# Design review: a nanobody against alkaline shock family protein YloU

Target, YloU from Actinomycetes: MSTIDQRHAPVNTEPMRQAFAHEAVVAMEADGDIRALGAAITVALCGHWEHDPPCPLAPHHTAAERFGAKIRLRVLFATDPAAEADVRGRIEGALARTGLNGPDGVTTRWQVHSARPSPVREDEAEHAERLVQA

Starting nanobody, numbered sequentially along the chain: QVQLVETGGGLVQAGGSLRLSCAASGNIISNYDVGWYRQAPGKQRELVAAILTNGIAFYADSVQGRFTISRDNAKNAVYLQMNSLTPEDTAVYFCNAVGFRTDSGLRVYQYWGQGTQVTVSS

The predicted pose of the binder on its target:
Amino acid sequence: MSTIDQRHAPVNTEPMRQAFAHEAVVAMEADGDIRALGAAITVALCGHWEHDPPCPLAPHHTAAERFGAKIRLRVLFATDPAAEADVRGRIEGALARTGLNGPDGVTTRWQVHSARPSPVREDEAEHAERLVQA
Amino acid sequence: QVQLVETGGGLVQAGGSLRLSCAASGNIISNYDVGWYRQAPGKQRELVAAILTNGIAFYADSVQGRFTISRDNAKNAVYLQMNSLTPEDTAVYFCNAVGFRTDSGLRVYQYWGQGTQVTVSS
């Protein structure tokens, strides 16, 4: 007799997107455009920021809030769990650059102070689900 | 809780200088990034200068070379030296302290002073 119980239906073996979060603190000039940080992350994850298609690797949203000379970043993203480490590495790689030309042509410079994984918060659950389904 | 008090504002002629002070309760200013913001009537509050806990300073382009922010941890204070003042510098100036803690995830603590008026006459 098989030891597999039908009530424990076969696990879905196809890769499935799950939601994740990454947070960072970045120092930036007082007049710096905080949108450049999101643009850098989108380029790193999707290869192009001027295009508005779904990001095949990781649909995502970058939130940025300025606190003096520091910016708190939170990246909510959805990807295959097997790709989680790759996506986090790309986010950290984008932030490790010292700047980026923004969509309006202005160069913005920054320095990352910290970056780390973070759990998805409960108040992010609906947004996270939209990213998973994107 | 951190209380911040700004002093040193007042009326000054164009070309003159003022020094603003931001004093904190509890001898703890060394644990915070400190920023000076200003708000002129009808305008949004803008960051003018900031100094990190490690002493690195940042400035808005409009004040670069004229204003200097400094930190004196022994006096539990941060200063903004404002030179070559013009009427466009007229505003209420606010001190802001920001702390980042990671002991239970990334948390941001932010405190504001009441503001001090700076008026630059032509």
């Amino acid at each position: 007799m098989s030891t597999i119980d039908q009530r424990h239906a076969p696990v879905n073996t196809e890769p499935m997107r799950q939601a994740f979060a990454h947070e960072a603190v970045v120092a930036m000039e007082a007049d710096g455009d905080i949108r450049a940080l999101g643009a850098a992350i989108t380029v790193a994850l999707c290869g192009h920021w001027e295009h508005d298609p779904p990001c095949p690797l990781a649909p995502h949203h970058t939130a940025a809030e300025r606190f003096g000379a520091k910016i708190r970043l939170r990246v909510l993203f959805a990807t295959d769990p097997a790709a989680e480490a790759d996506v986090r590495g790309r986010i950290e790689g984008a932030l490790a650059r010292t700047g980026l030309n923004g969509p309006d042509g202005v160069t913005t410079r920054w320095q990352v102070h910290s970056a780390r994984p973070s759990p998805v918060r409960e108040d992010e659950a609906e947004h996270a689900e939209r990213l998973v389904q994107a | 809780q951190v209380q911040l008090v700004e002093t040193g504002g007042g009326l000054v002629q164009a070309g003159g200088s003022l020094r603003l002070s931001c004093a904190a309760s509890g001898n703890i200013i060394s644990n915070y990034d400190v920023g000076w913001y200003r708000q002129a009537p009808g305008k949004q509050r803008e960051l003018v200068a900031a100094i990190l806990t490690n002493g690195i300073a940042f400035y808005a382009d409009s004040v670069q070379g004229r204003f200097t922010i400094s930190r004196d941890n022994a006096k539990n204070a941060v200063y903004l030296q404002m030179n070559s003042l013009t009427p466009e510098d007229t505003a209420v100036y606010f001190c802001n302290a920001v702390g980042f803690r990671t002991d239970s995830g990334l948390r941001v603590y932010q405190y504001w002073g009441q503001g001090t008026q700076v008026t630059v006459s032509s």

All structures and outcomes here are computed predictions, and no binding was measured.

## The CDR1 salt bridge, CDR2 and the CDR3 hydrophobic patch

The first variant, D33->W/Y59->F in the binder's CDR1 and CDR2, is expected to be a much weaker binder than the starting design, our baseline. D33 packs against target K70 and forms a salt bridge with it, while Y59 only grazes target E29 and A30. The variant cannot be placed reliably on the target. Swapping a charge partner for a bulky neutral ring is the likelier cause, though neither change is isolated.

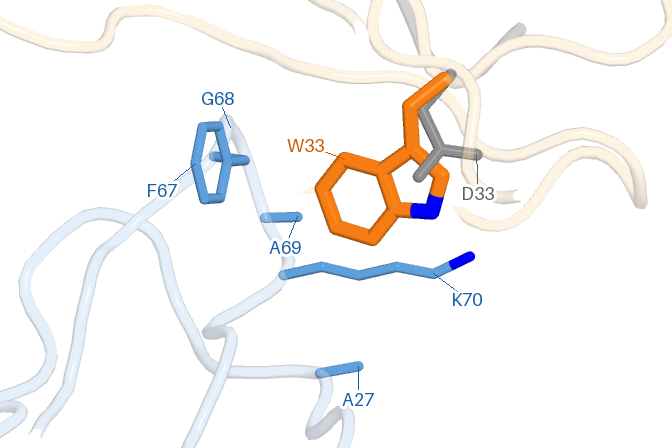
D33->W overlaid on the baseline pose near target K70, with the old side chain gray, the new one orange and target residues blue. Dashes in these pictures mark polar contacts in a single prediction; a bond that most other predictions lack is treated as absent in the text.

With L106->D/V108->P in CDR3, the modelled interaction gets far weaker. L106 lies against target E23, V25 and R72, with a backbone hydrogen bond to E23, and V108 rests on target F67 and R72. No dependable complex emerges. Aspartate would bring charge into hydrophobic packing, and proline could distort the loop.

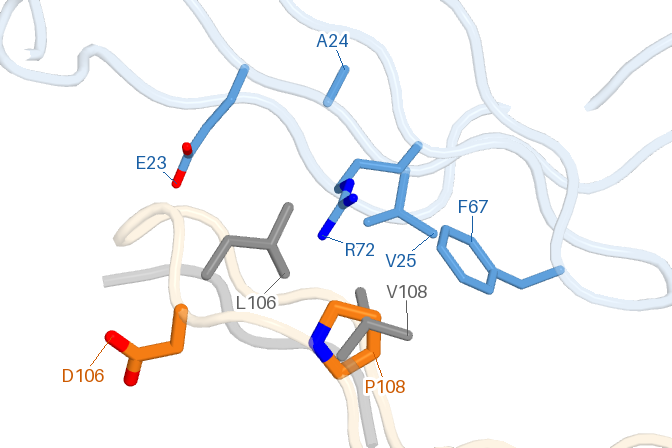
L106->D/V108->P overlaid on the baseline pose, by target E23, V25, F67 and R72.

F58->N/Y59->I in CDR2 is expected to be a weaker binder. F58 spans target M28, E29 and A69, whereas the smaller, polar N58 keeps only A69. Binder position 59 stays marginal, so losing the ring at 58 probably matters more.

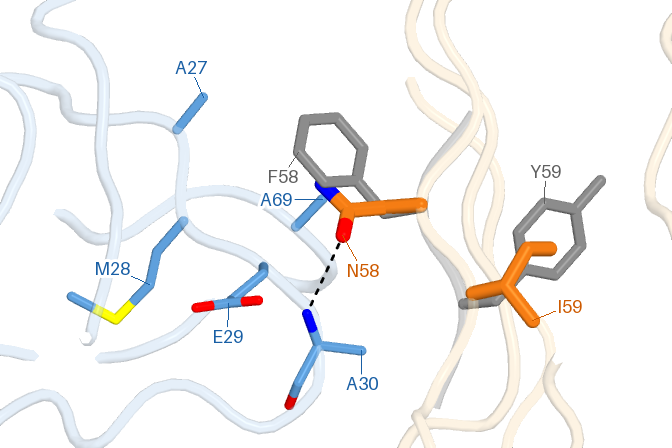
F58->N/Y59->I beside target M28, E29, A30 and A69.

The CDR3 pair F100->L/V108->T makes the modelled interaction much weaker. In the baseline, F100 covers target V25 and K70, and V108 covers target F67 and R72. The variant has no trustworthy pose. Leucine offers less flat surface and threonine replaces a methyl with a hydroxyl, so either could loosen this patch.

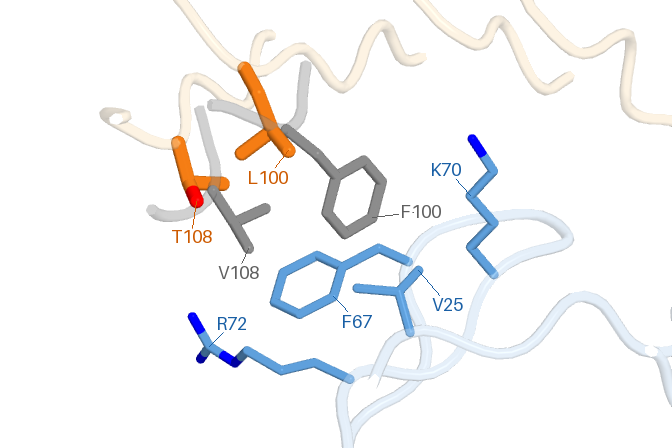
F100->L/V108->T overlaid on the baseline pose, by target V25, F67, K70 and R72.

F100->L/L106->D is also expected to be a far weaker binder. Both original side chains meet target V25, and without them the binder's placement is uncertain. Reduced hydrophobic cover around that valine is a plausible reason.

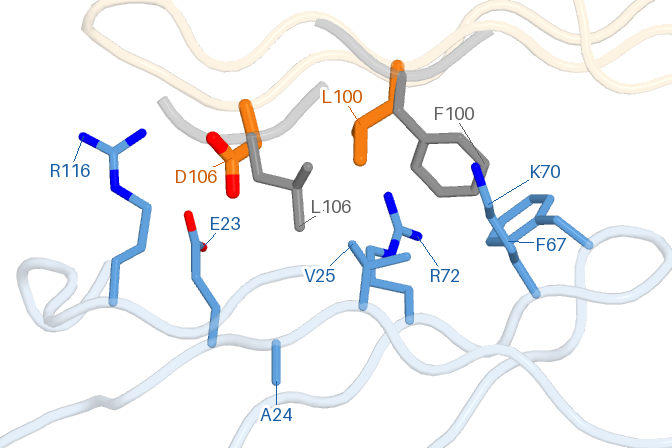
F100->L/L106->D overlaid on the baseline pose, around target E23, V25 and K70.

With F100->W/R107->E in CDR3, the modelled interaction gets stronger, and both changes enter the baseline. W100 keeps target V25 and K70 and also reaches F67 and R72. Binder R107 has no stable contact, while E107 brushes target R72. Elsewhere, the backbone hydrogen bond of L106 moves from target E23 to R72, F58 loses target E29, and D61 comes near that like-charged glutamate. The larger ring probably helps by bridging more target surface, although reversing the charge near R72 may contribute.

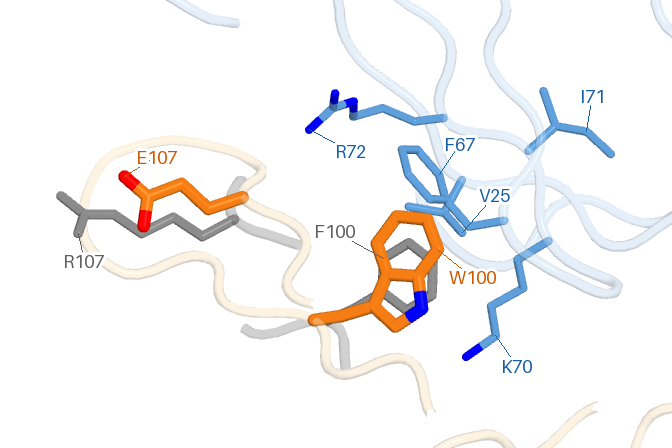
F100->W/R107->E with target V25, F67, K70 and R72.

## CDR3 against the target's strands

Y59->L/V98->P, in CDR2 and CDR3, is expected to be a much weaker binder than the new baseline. Y59 only skims target A30, but V98 sits against target F67. The variant finds no convincing pose. Proline removes a backbone hydrogen bond donor and may disturb the base of CDR3.

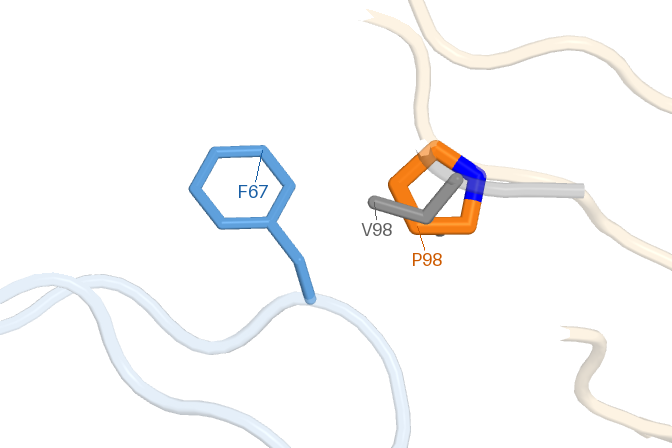
V98->P overlaid on the baseline pose, next to target F67.

The modelled interaction also gets far weaker with V98->F/G105->Q in CDR3. The new contacts are too uncertain to read. Phenylalanine may be too large for the space valine fills beside target F67. G105 lightly touches target E23 and R116, and its flexibility may allow a turn that glutamine resists.

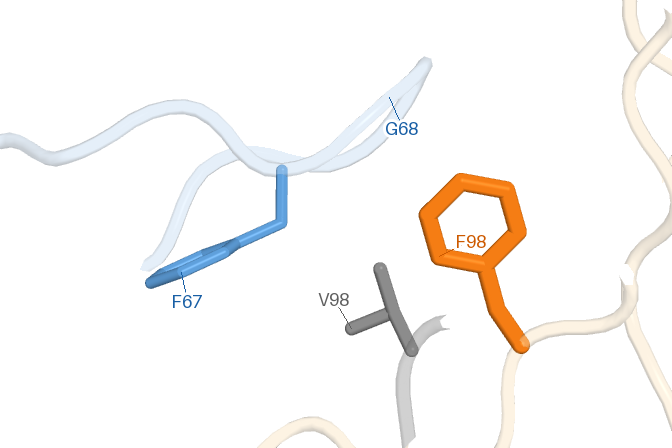
V98->F near target F67 and G68.

L106->D/E107->R, which restores the original arginine, is expected to be a much weaker binder. D106 merely grazes target E23 and R72, losing leucine's packing, including that on V25, and its backbone bond to R72. R107 makes no lasting contact. Nearby contacts shift: D103 and G105 gain backbone bonds to target S114 and R72 respectively, and S104 meets target R116, while T102 loses its backbone bond to R116. These additions apparently cannot replace the hydrophobic anchor, though the reversal at 107 may share the cost.

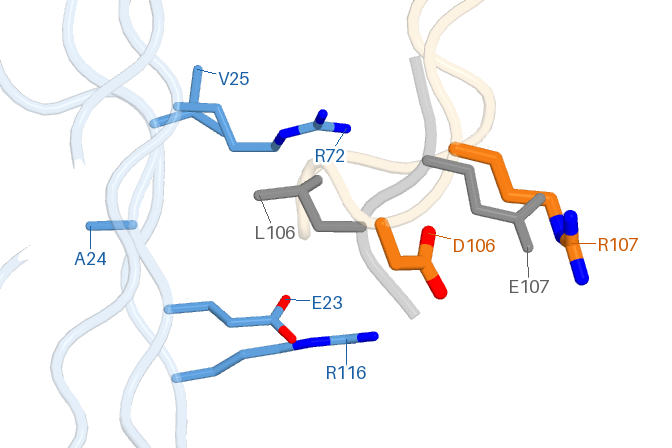
L106->D/E107->R with target E23, V25, R72 and R116.

V98->I/L106->I strengthens the modelled interaction and becomes the baseline. I98 still rests on target F67, now with an extra carbon. I106 keeps target E23, V25 and R72, including the backbone bond to R72, and adds A24. Both changes preserve aliphatic character and may simply fit more closely, but their contributions cannot be separated.

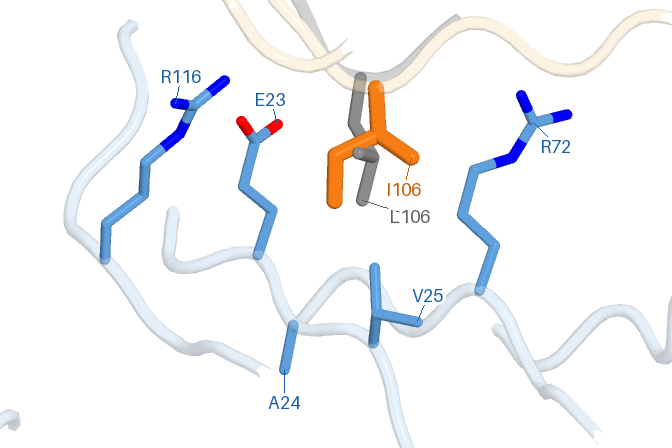
L106->I against target E23, A24, V25 and R72.

## The edges of the interface

I56->N/G99->E, in CDR2 and CDR3, is expected to be a stronger binder, and both changes are carried forward. Neither position holds a consistent contact with the target before or after, so the contacts do not explain the gain.

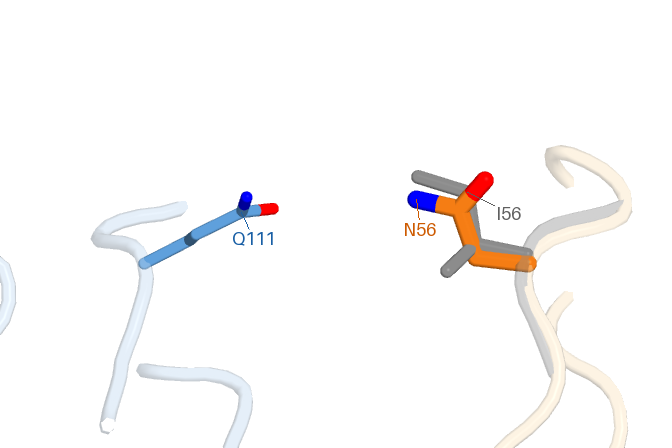
I56->N shown with target Q111.

V34->M/T102->L, in CDR1 and CDR3, leaves the modelled interaction about the same, and the baseline stands. Binder position 34 has no stable target contact in either form. L102 keeps the backbone hydrogen bond that T102 makes to target R116, consistent with a contact that depends little on the side chain.

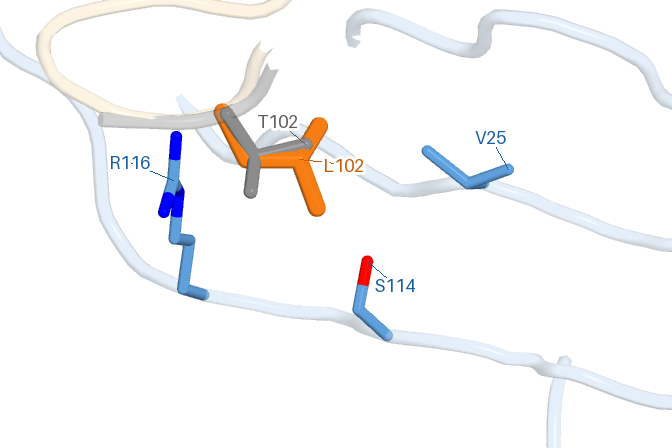
T102->L near target V25, S114 and R116.

## Around target F67, A69 and R72

With N56->R/V108->R in CDR2 and CDR3, the modelled interaction gets much weaker. N56 has no regular target partner, whereas V108 lies on target F67 and R72. No reliable pose remains. A long, positive side chain at 108 could crowd F67 and repel R72, making that change the likelier cause.

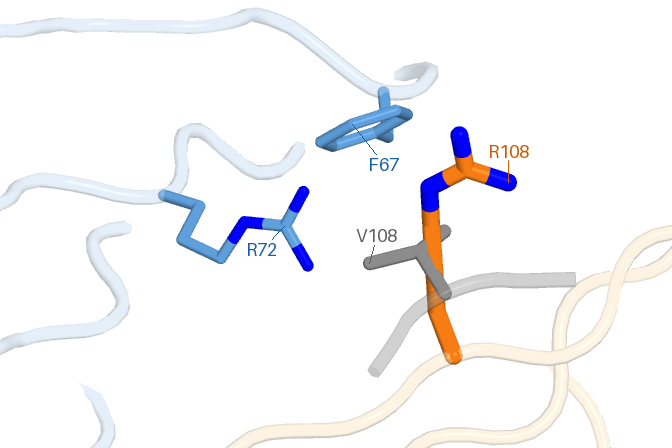
V108->R beside target F67 and R72.

I98->P/Q110->R, at the two ends of CDR3, is expected to be a far weaker binder. Both baseline residues press against target F67, and the variant cannot be positioned with confidence. This echoes the earlier proline at 98, although new charge beside the target's ring could also hurt.

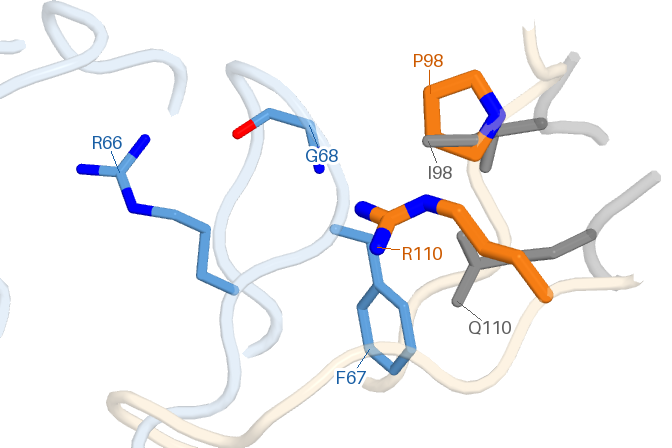
I98->P/Q110->R overlaid on the baseline pose, by target R66, F67 and G68.

F58->Y/I106->L, in CDR2 and CDR3, greatly weakens the modelled interaction. Baseline F58 fits against target A27, M28 and A69, and I106 against target E23, A24, V25 and R72. The variant's placement is unresolved. Earlier baselines accommodate leucine at 106, so suspicion falls on the tyrosine hydroxyl, which may lack room or a polar partner.

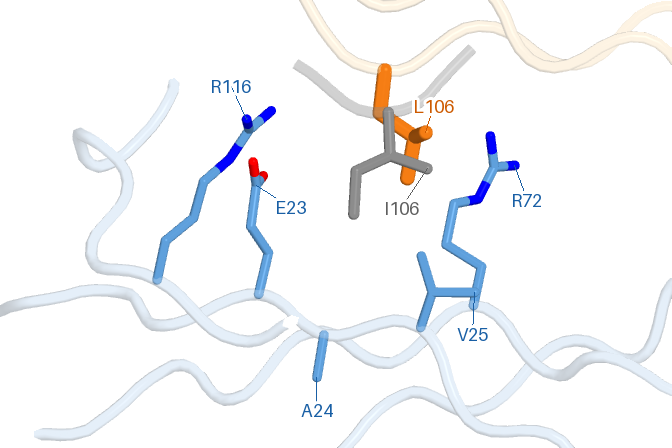
I106->L overlaid on the baseline pose, by target E23, A24, V25 and R72.

D33->N/F58->Y, in CDR1 and CDR2, is likewise expected to be a much weaker binder. Again no credible complex appears. Asparagine keeps aspartate's size but cannot form the salt bridge to target K70. Because tyrosine at 58 recurs here, the cost of losing that charge alone is unknown.

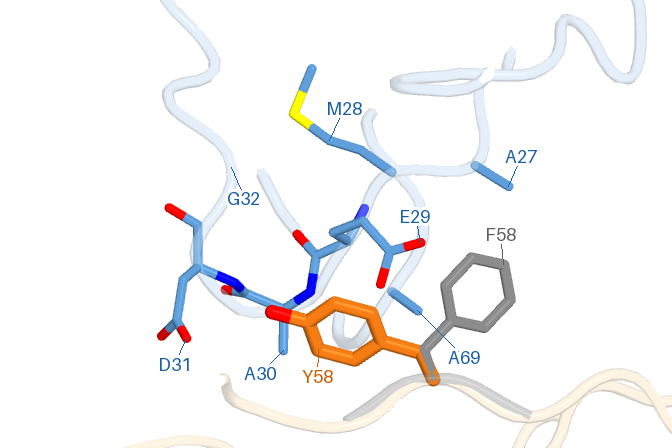
F58->Y overlaid on the baseline pose, near target A27, M28 and A69.

The modelled interaction gets weaker with I106->L/V108->I in CDR3. L106 retains packing against target V25 and R72 but loses it against E23 and A24, while making backbone bonds to both E23 and R72. I108 keeps valine's partners, target F67 and R72. Binder T102 and G105 both lose their backbone bonds to target R116, suggesting that modest shape changes can shift the loop. A pose survives with L106, which supports the suspicion about Y58.

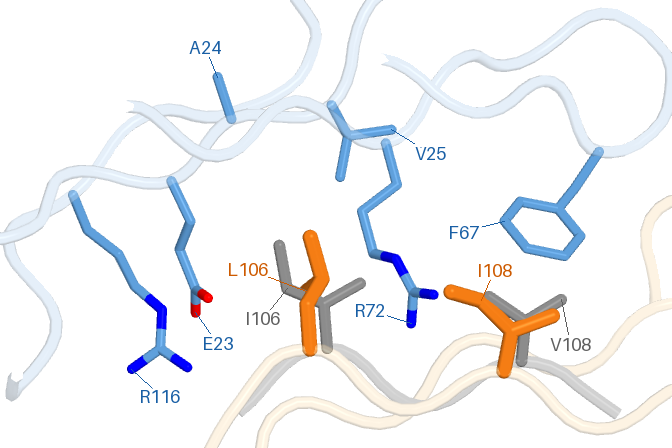
I106->L/V108->I with target E23, V25, F67, R72 and R116.

## The whole interface

The best design carries I56->N/V98->I/G99->E/F100->W/L106->I/R107->E. It is expected to be a much stronger binder than the starting nanobody, and its interface is predicted with confidence.

Its sequence: QVQLVETGGGLVQAGGSLRLSCAASGNIISNYDVGWYRQAPGKQRELVAAILTNGNAFYADSVQGRFTISRDNAKNAVYLQMNSLTPEDTAVYFCNAIEWRTDSGIEVYQYWGQGTQVTVSS

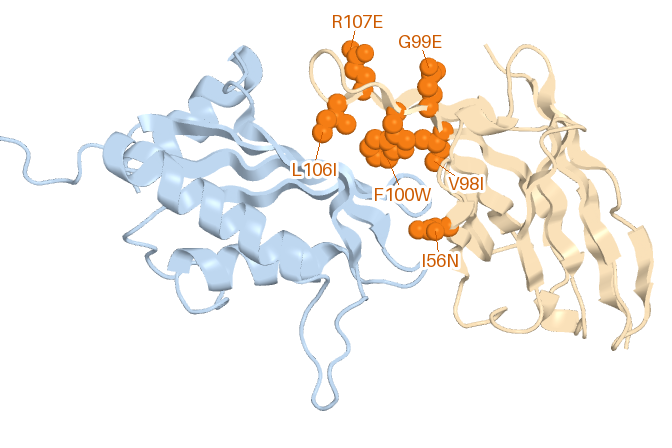
The final complex, with the target pale blue, the binder pale orange and side chains that differ from the start as orange spheres.

The predictions favor hydrophobic CDR3 side chains spread across target V25, F67, K70 and R72: tryptophan at binder position 100, isoleucine at 98 and 106, and a compact valine at 108, with Q110 also against target F67. Backbone bonds from binder positions 102 and 105 to target R116, and from 106 to target R72, accompany this packing. Binder N56, E99 and E107 belong to favorable pairs, but their individual value is untested.

Outside CDR3, the predictions favor keeping acidic D33 opposite target K70, and phenylalanine at 58 against target A27, M28 and A69. Binder Y37, L47, L52 and D61 also make contacts but are never varied, so the effect of D61 lying near like-charged target D31 remains open.

The changes to avoid, all judged in pairs, are proline at binder positions 98 or 108, phenylalanine at 98, aspartate at 106, polar or charged residues at 108, leucine at 100, asparagine or tyrosine at 58, and loss of the negative charge at 33.